A nanobody against the helical face of an anti-sigma factor antagonist

The binder covers a largely helical patch on an anti-sigma factor antagonist from a Rhodothermaceae bacterium. The patch consists of two stretches of the target chain and mixes exposed hydrophobic side chains with serines and charged residues. The binder is a nanobody of 112 residues, numbered sequentially along its chain. All structures and binding effects described here come from computation, and none has been measured.

Target sequence: MSLNITWEFEDGIRVALLNGRVDSRNALLFKETVVGELEGDDRALILDFVSLDYISSAGLRVVLELAKLYSAPRQFLICGLSSAVQEVFEISGFTQIIKIYKTLEQARDSL

Starting binder: EVQLVESGGGLVQAGGSLRLSCVASGIIDGLFFAAWYRQPPGNERDWVATIVFILKPEADSVKGRFTVSRDNAKNTLYLQMNSLEPEDTATYYCWDFDEMIWGQGTLVTVSS

In silico complex, binder last:
């Protein structure tokens, strides 16, 4: 059960490309890795879930923590949710508090 | 069998308070990631508030008036509702993430 994060940066937009799984064992490392990569002049953070196979409740807690940390003036966006993860986001109310896009391109275009 | 049972609903005057409970049975560690929803008469089910461990995001319509909490010893989720308005009239449901189940609901009626 491992998580690999690769990064893209362009025009003040930082993208975390999530690959693998987020569970209780790596949720703190997930949070610390994302926070440690951010620069003070970034205007947005996008989490790309396209290659993320699984996220536990501990991982979803980190997503909420990041959303609170990167509120205005910064933007926090998510894209690429699988059908299963999308359903959890909808039922938990996350879709009403986090900007979620179908694709990374759509998320970039919203900024 | 894992079940969620809501209670604490009833008739209350506008401006009043109620505390709803949701008890998870058949599992020891339920309701750490859970949500409250409400369904006003003749309407769809609306999100109210969520708890994810210590994080407690809530809908704008209830912000500052409702508080979600969990009692670990009792495996119980609470929704404290203050400054109730007639628009809060609804059947309130709890939902648990790990089991992906809903309770049967408890009716709250707020009279003017």
């Amino acid at each position: 059960m491992s998580l690999n994060i690769t990064w893209e940066f362009e025009d003040g937009i930082r993208v975390a490309l999530l690959n693998g799984r987020v569970d209780s064992r790596n949720a703190l490392l997930f949070k610390e890795t994302v926070v440690g990569e951010l620069e003070g002049d970034d205007r947005a953070l996008i989490l790309d879930f396209v290659s993320l196979d699984y996220i536990s409740s501990a991982g979803l807690r980190v997503v909420l923590e990041l959303a609170k940390l990167y509120s205005a003036p910064r933007q926090f966006l998510i894209c690429g949710l699988s059908s299963a993860v999308q359903e959890v986001f909808e039922i938990s109310g996350f879709t009403q508090i986090i900007k979620i896009y179908k694709t990374l391109e759509q998320a970039r275009d919203s900024l | 069998e894992v079940q969620l049972v809501e209670s604490g609903g009833g008739l209350v005057q506008a401006g009043g308070s109620l505390r709803l409970s949701c008890v998870a049975s058949g599992i020891i560690d339920g309701l750490f990631f859970a949500a409250w929803y409400r369904q006003p008469p003749g309407n769809e089910r609306d999100w109210v508030a969520t708890i994810v461990f210590i994080l407690k995001p809530e809908a704008d319509s209830v912000k500052g008036r409702f508080t979600v909490s969990r009692d670990n010893a009792k495996n119980t989720l609470y929704l404290q509702m203050n400054s109730l308005e007639p628009e809060d009239t609804a059947t309130y449901y709890c939902w648990d993430f790990d089991e992906m189940i809903w309770g049967q609901g408890t009716l709250v009626t707020v009279s003017s």

In the starting model, the binder's CDR2 lies against the target's R61, L64, E65 and I97, while F33 of CDR1 and F97 of CDR3 meet around target S57 and L60. Binder Y37, W95 and W102 gather on target I91, and Y37, W47 and T50 form hydrogen bonds to the target backbone from E90 to S92. Each design is made from, and compared with, the best one so far, called the reference.

The first design changes F to Y at position 53, in CDR2, and its predicted binding is weaker than that of the reference. F53 rests against target R61. Tyrosine keeps the ring and adds only a hydroxyl, but the variant cannot be placed reliably on the target, so no contact explains the loss.

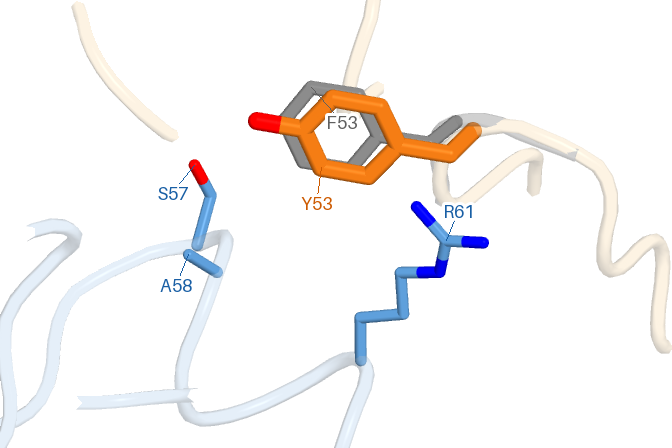
F to Y at position 53 near target S57, A58 and R61, with the old side chain gray, the new one orange and target residues blue. These views use one predicted model apiece and draw its polar contacts as dashes; the description keeps to bonds found in a majority of the models.

If the binder instead changes L to Y at position 55, also in CDR2, it is expected to bind less strongly. L55 lies against target L64 and E65. The modelled placement becomes uncertain, leaving open whether the larger ring finds room in this version of the loop.

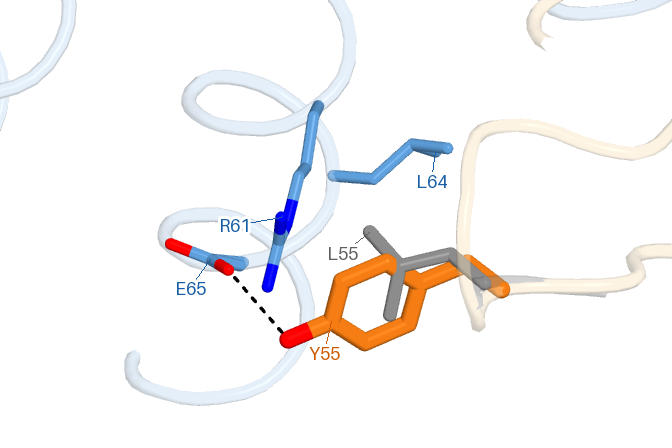
L to Y at position 55, with target R61, L64 and E65.

The binder bearing W to I at position 95, in CDR3, is predicted to perform like the reference, which is retained. Tryptophan touches target I91 and S92, whereas isoleucine reaches only I91. Binder F33, W47 and F97 pick up target V88, S92 and I91, respectively, while F97 leaves S57 and L60 and binder Y37 loses its hydrogen bond to the E90 backbone. These gains and losses may roughly cancel.

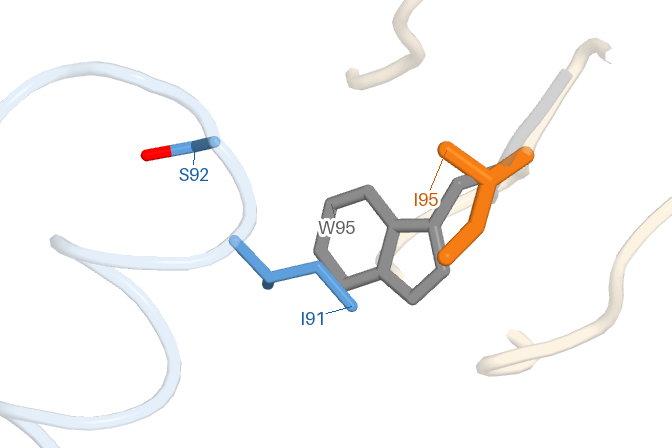
W to I at position 95, with target I91 and S92.

The variant with L to P at position 55 is predicted to bind worse and is dropped. No dependable complex emerges. Proline is shorter than leucine and restricts the backbone, so it may give up the contact with target L64 and E65 or reshape the loop.

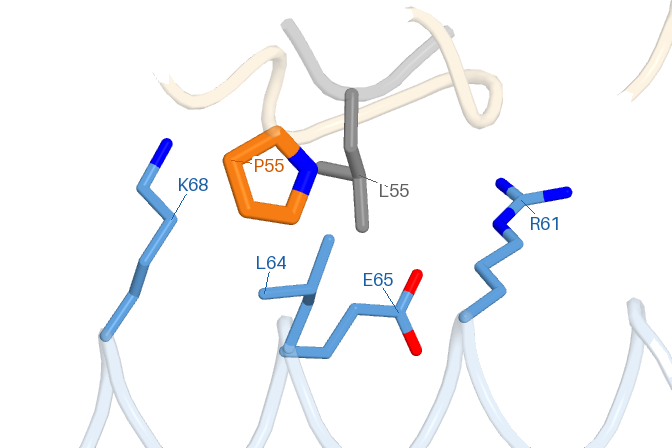
L to P at position 55, laid onto the earlier design's pose, with target R61, L64, E65 and K68.

With F to I at position 97, the binder is expected to associate less readily than the reference. The CDR3 phenylalanine spans target S57, L60 and V88. The variant's position is unresolved, but a branched aliphatic side chain plausibly covers this surface less well than a flat ring.

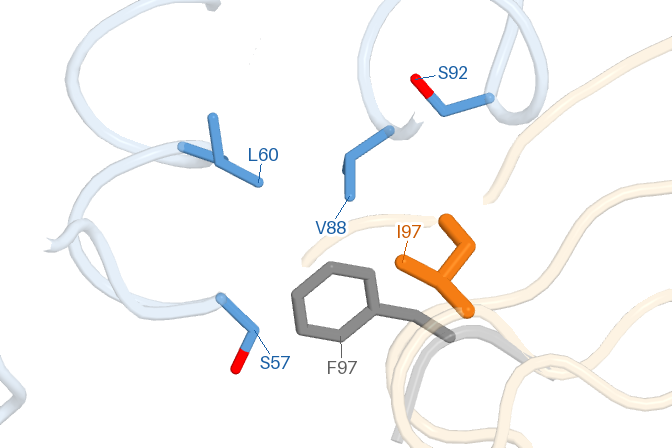
F to I at position 97, laid onto the earlier design's pose, with target S57, L60, V88 and S92.

In terms of predicted binding, L to N at position 55 is a step backward. A small polar amide is presumably a poor partner for target L64, although the model is too uncertain to show this.

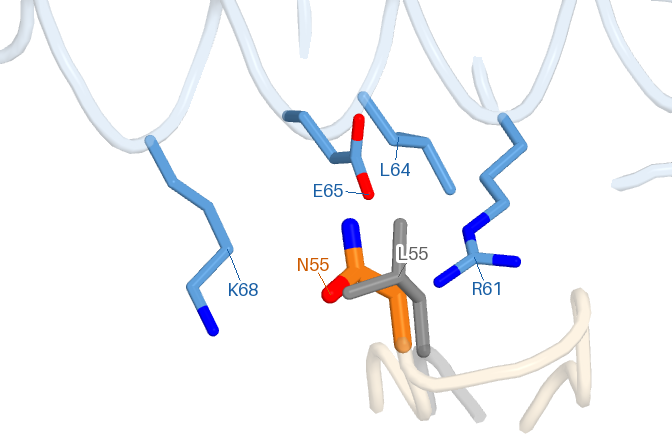
L to N at position 55, laid onto the earlier design's pose, with target R61, L64, E65 and K68.

With T to A at position 50, F to L at position 53 and F to Q at position 97 in place, computed binding is weaker. The substitutions remove the CDR2 hydroxyl available to the target's S92 backbone, the ring against R61 and the ring over L60 and V88. No reliable arrangement is found, and their effects cannot be separated.

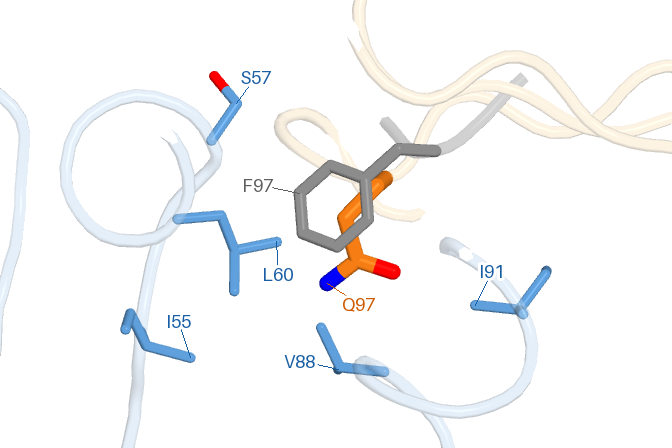
F to Q at position 97, with target I55, S57, L60, V88 and I91.

If T is changed to D at position 50 alone, the binder is predicted to bind less strongly. Threonine forms a hydrogen bond to the backbone of target S92. Aspartate cannot normally donate such a bond and would be costly to bury, a reasonable inference in the absence of a trustworthy structure.

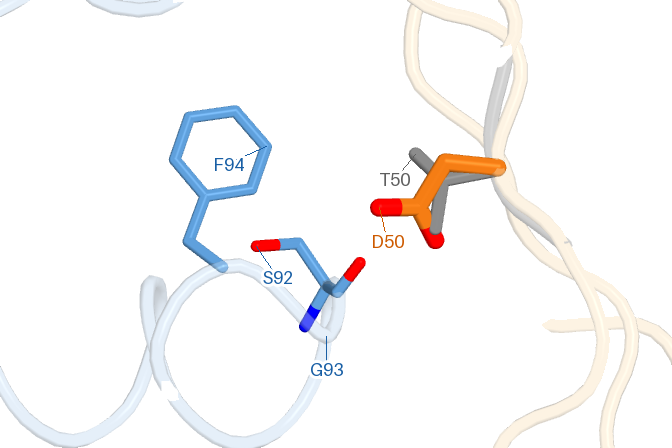
T to D at position 50, laid onto the earlier design's pose, with target S92, G93 and F94.

The binder bearing F to L at position 33, L to V at position 55 and F to H at position 97 is predicted to underperform the reference. The original residues together cover target S57, L60, L64, E65, V88, S92 and F94, and each replacement is smaller or more polar. The complex is poorly defined, and no single substitution can be blamed.

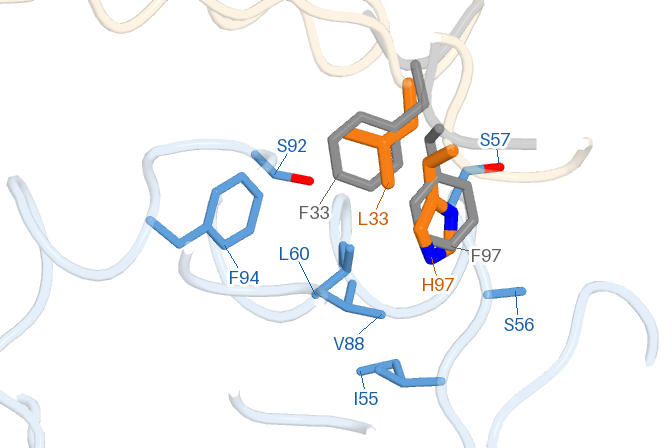
F to H at position 97 and F to L at position 33, with target S57, L60, V88, S92 and F94.

The variant with F to S at position 33 is expected to bind worse and is set aside. F33 sits against target S57, L60, S92 and F94. Serine would probably leave the hydrophobic part of this surface uncovered, though the model settles on no clear placement.

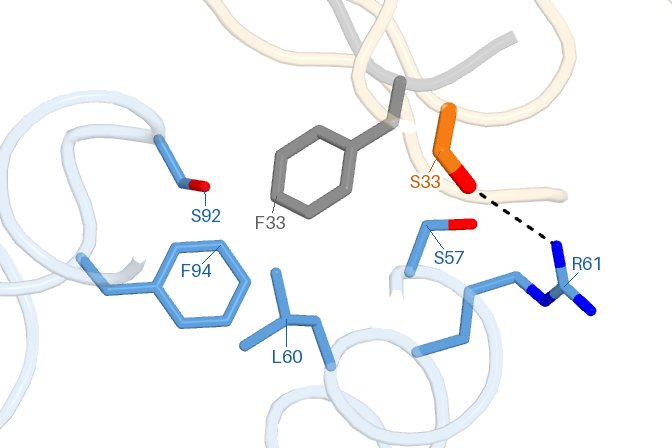
F to S at position 33, with target S57, L60, R61, S92 and F94.

With A to K at position 35, T to V at position 50 and F to L at position 97, predicted association is again less favorable. A35, in CDR1, only grazes target I91, and lysine brings a long charged chain to that hydrophobic spot. Valine lacks the hydroxyl for the S92 backbone, and leucine replaces the ring over L60 and V88. Any of these could account for the result, as the docking is uncertain. The starting binder remains the reference.

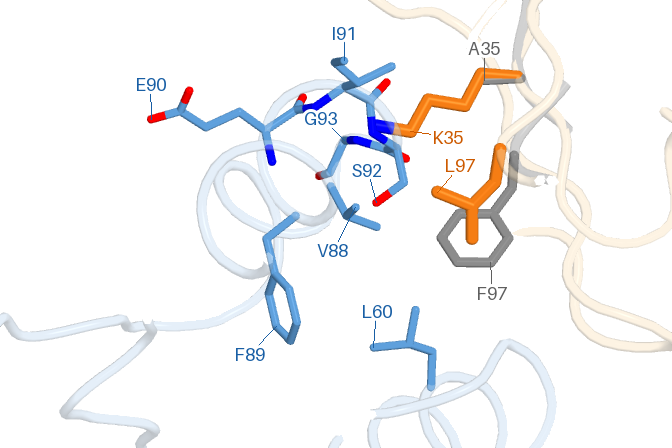
F to L at position 97 and A to K at position 35, laid onto the earlier design's pose, with target L60, V88, I91 and S92.

In terms of predicted binding, the combination of F to Y at position 53, I to E at position 54 and P to F at position 57 is an improvement, and it becomes the reference. Y53 stays against target R61. I54 had no consistent partner, whereas E54 forms a salt bridge with R61, albeit near the like charge of target E65. F57 keeps proline's contacts with target L64 and I97 and adds K68. Since Y53 was unfavorable alone, the gain probably involves one or both of the other CDR2 substitutions, but neither is isolated.

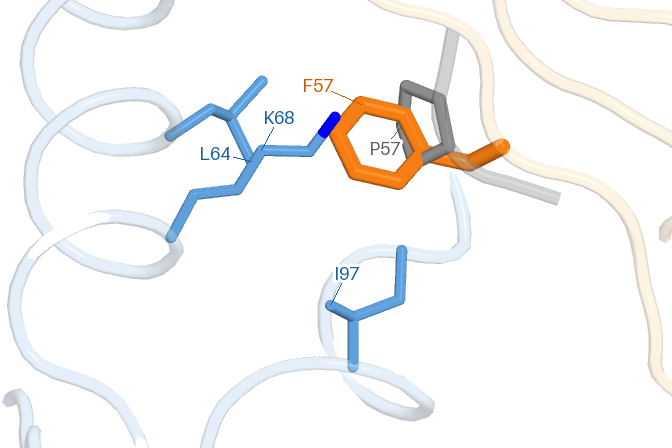
P to F at position 57, with target L64, K68 and I97.

With L to Y at position 55 introduced into this reference, predicted binding is far stronger, and the substitution is carried forward. Leucine here touches only target L64, while tyrosine extends across R61, L64, E65 and K68. Its ring can cover both the leucine and the aliphatic stems of the charged residues, and its hydroxyl suits their polar ends. Binder T50 also settles against target S92, and F57 against G93 and F94. The same substitution was unfavorable in the starting binder, so its value appears to depend on the altered CDR2 around it.

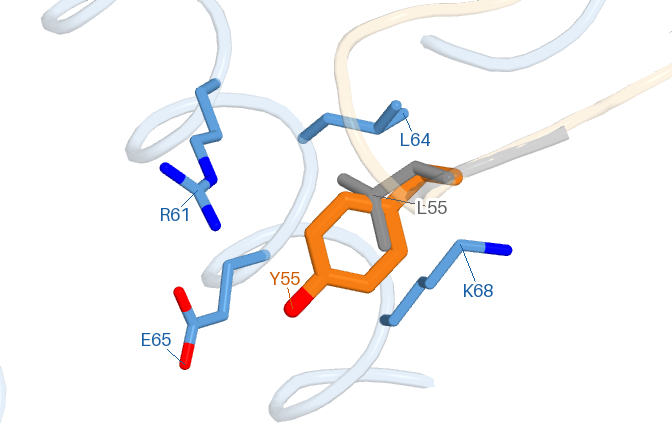
L to Y at position 55, with target R61, L64, E65 and K68.

If the reference changes T to E at position 50, V to E at position 52 and Y to I at position 53, it is expected to bind far less strongly. T50 bonds to the target's S92 backbone, V52 nestles among R61, L64 and F94, and Y53 lies on S57 and R61, with a hydrogen bond to S57. No credible complex is obtained. Burying two carboxylates by a hydrophobic surface is a likely cost, which cannot be separated from the loss of the tyrosine.

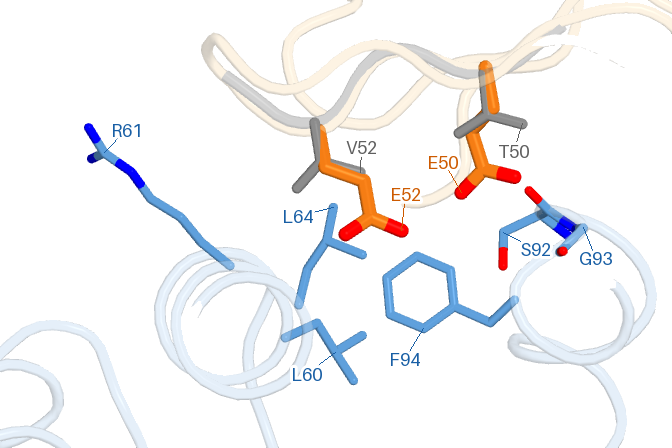
V to E at position 52 and T to E at position 50, laid onto the earlier design's pose, with target R61, L64, S92 and F94.

The binder bearing V to L at position 52 is predicted to underperform the reference. Leucine keeps valine's contacts and adds target S57 and L60, while binder F33 gains V88 and W47 gains contact and a backbone hydrogen bond at S92. However, binder Y53 loses its hydrogen bond to S57, W95 leaves S92 and F97 leaves S57. The longer side chain seems to displace its neighbors.

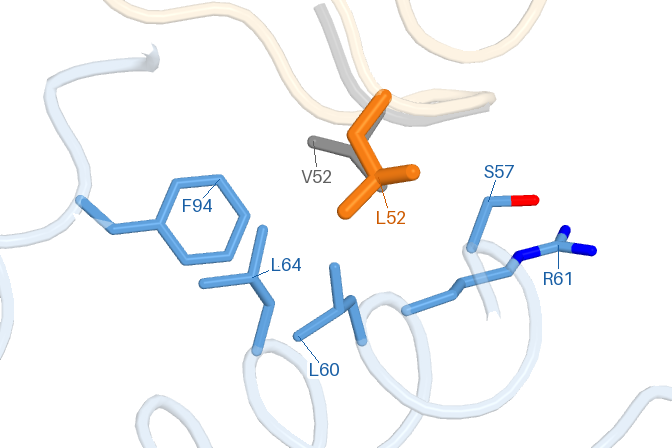
V to L at position 52, with target S57, L60, R61, L64 and F94.

The variant with F to L at position 33 is predicted to bind better and becomes the reference. Leucine retains target S57 and L60 but gives up S92 and F94, while binder Y53 gains A58 and F97 gains S56. A somewhat smaller hydrophobic residue may let these rings seat more closely. This substitution was also in an unfavorable triple variant, but with other changes and a different CDR2.

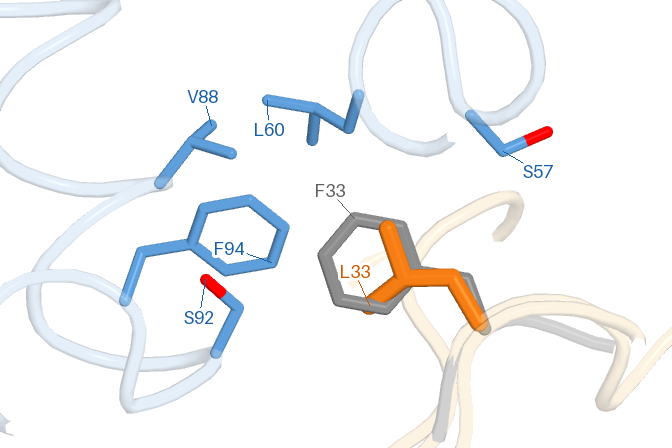
F to L at position 33, with target S57, L60, V88, S92 and F94.

With V to L at position 52 now placed beside L33, the binder is expected to associate less readily, and valine stays. L52 again adds target S57 and L60, but binder L33 loses those same residues and shifts to S92, and F57 loses G93. The two leucines appear to compete for one surface.

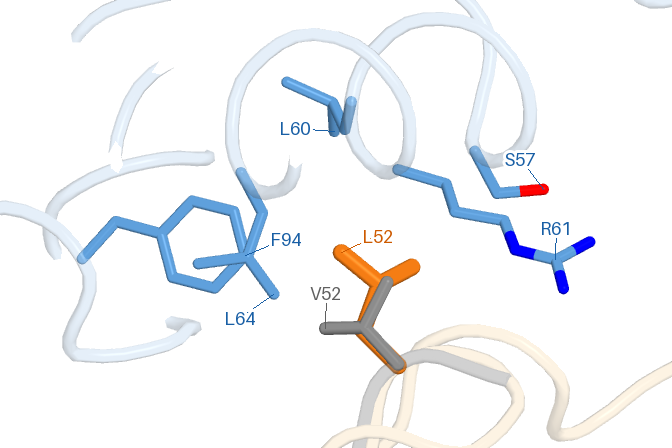
V to L at position 52, with target S57, L60, R61, L64 and F94.

In terms of predicted binding, D to N at position 98, in CDR3, is neither a gain nor a loss, and it is not retained. Both residues merely brush target S57, which suggests that the charge matters little at this edge.

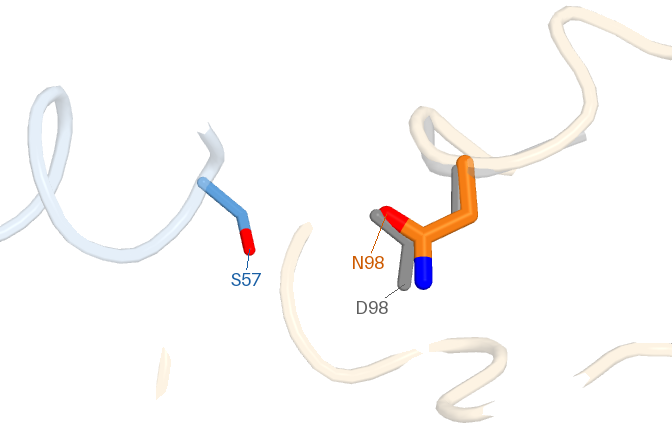
D to N at position 98, with target S57.

With F to Y at position 97 in place, computed binding is weaker than for the reference. Tyrosine keeps the contacts with target S56, S57, L60 and V88 and adds a hydrogen bond to the I55 backbone, while binder D98 gains contact and hydrogen bonds with S57. Across the interface, binder Y55 loses its contact with R61 and a hydrogen bond to E65, and F57 loses G93. Accommodating the hydroxyl may shift the binder at the expense of CDR2.

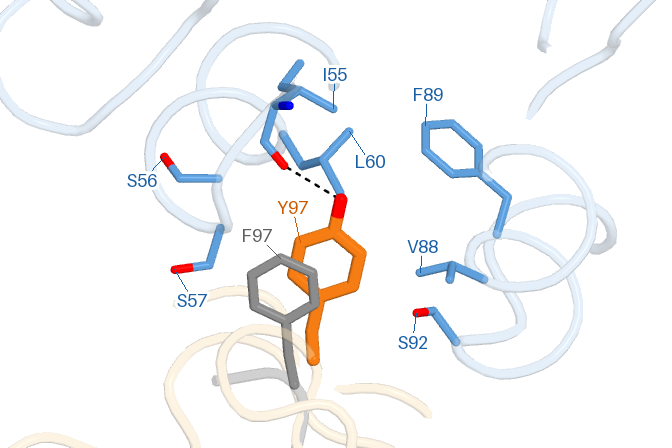
F to Y at position 97, with target I55, S56, S57, L60 and V88.

The best design overall therefore carries L33, Y53, E54, Y55 and F57. It is predicted to bind far better than the starting binder, and its interface is modelled with confidence.

Final binder: EVQLVESGGGLVQAGGSLRLSCVASGIIDGLFLAAWYRQPPGNERDWVATIVYEYKFEADSVKGRFTVSRDNAKNTLYLQMNSLEPEDTATYYCWDFDEMIWGQGTLVTVSS

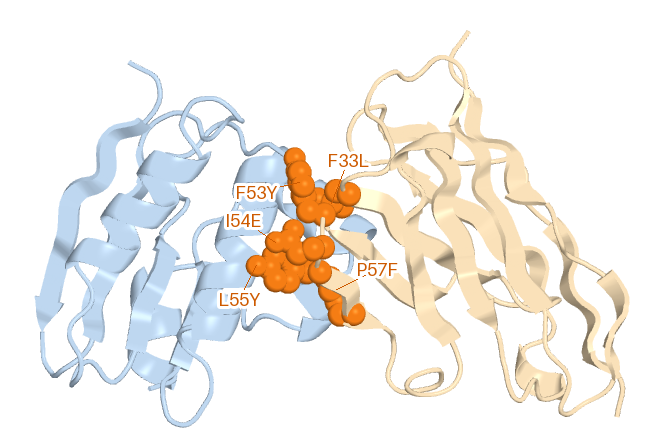
The whole final complex, with the target pale blue, the binder pale orange and side chains that differ from the start as orange spheres.

The predictions favor a binder whose CDR2 covers the target helix from S57 to K68. Tyrosine at binder position 55 lies across target R61, L64, E65 and K68, and is favored in the company of Y53 against S57 and R61, E54 paired with R61, and F57 over G93, F94 and I97. Around target L60 and F94, hydrophobic residues of closely matched size are preferred, with leucine at binder position 33 and valine at 52. Phenylalanine at 97 suits target L60 and V88, and threonine at 50 satisfies the S92 backbone. Binder Y37, W95 and W102 cover target I91, although position 95 tolerates isoleucine in the starting binder, and the peripheral position 98 accepts asparagine.

The same predictions argue against aspartate at 50, serine at 33, leucine at 52, proline or asparagine at 55, and isoleucine or tyrosine at 97. They also discourage adding a contact or hydrogen bond at the cost of those already made, and judging a CDR2 substitution apart from its neighbors.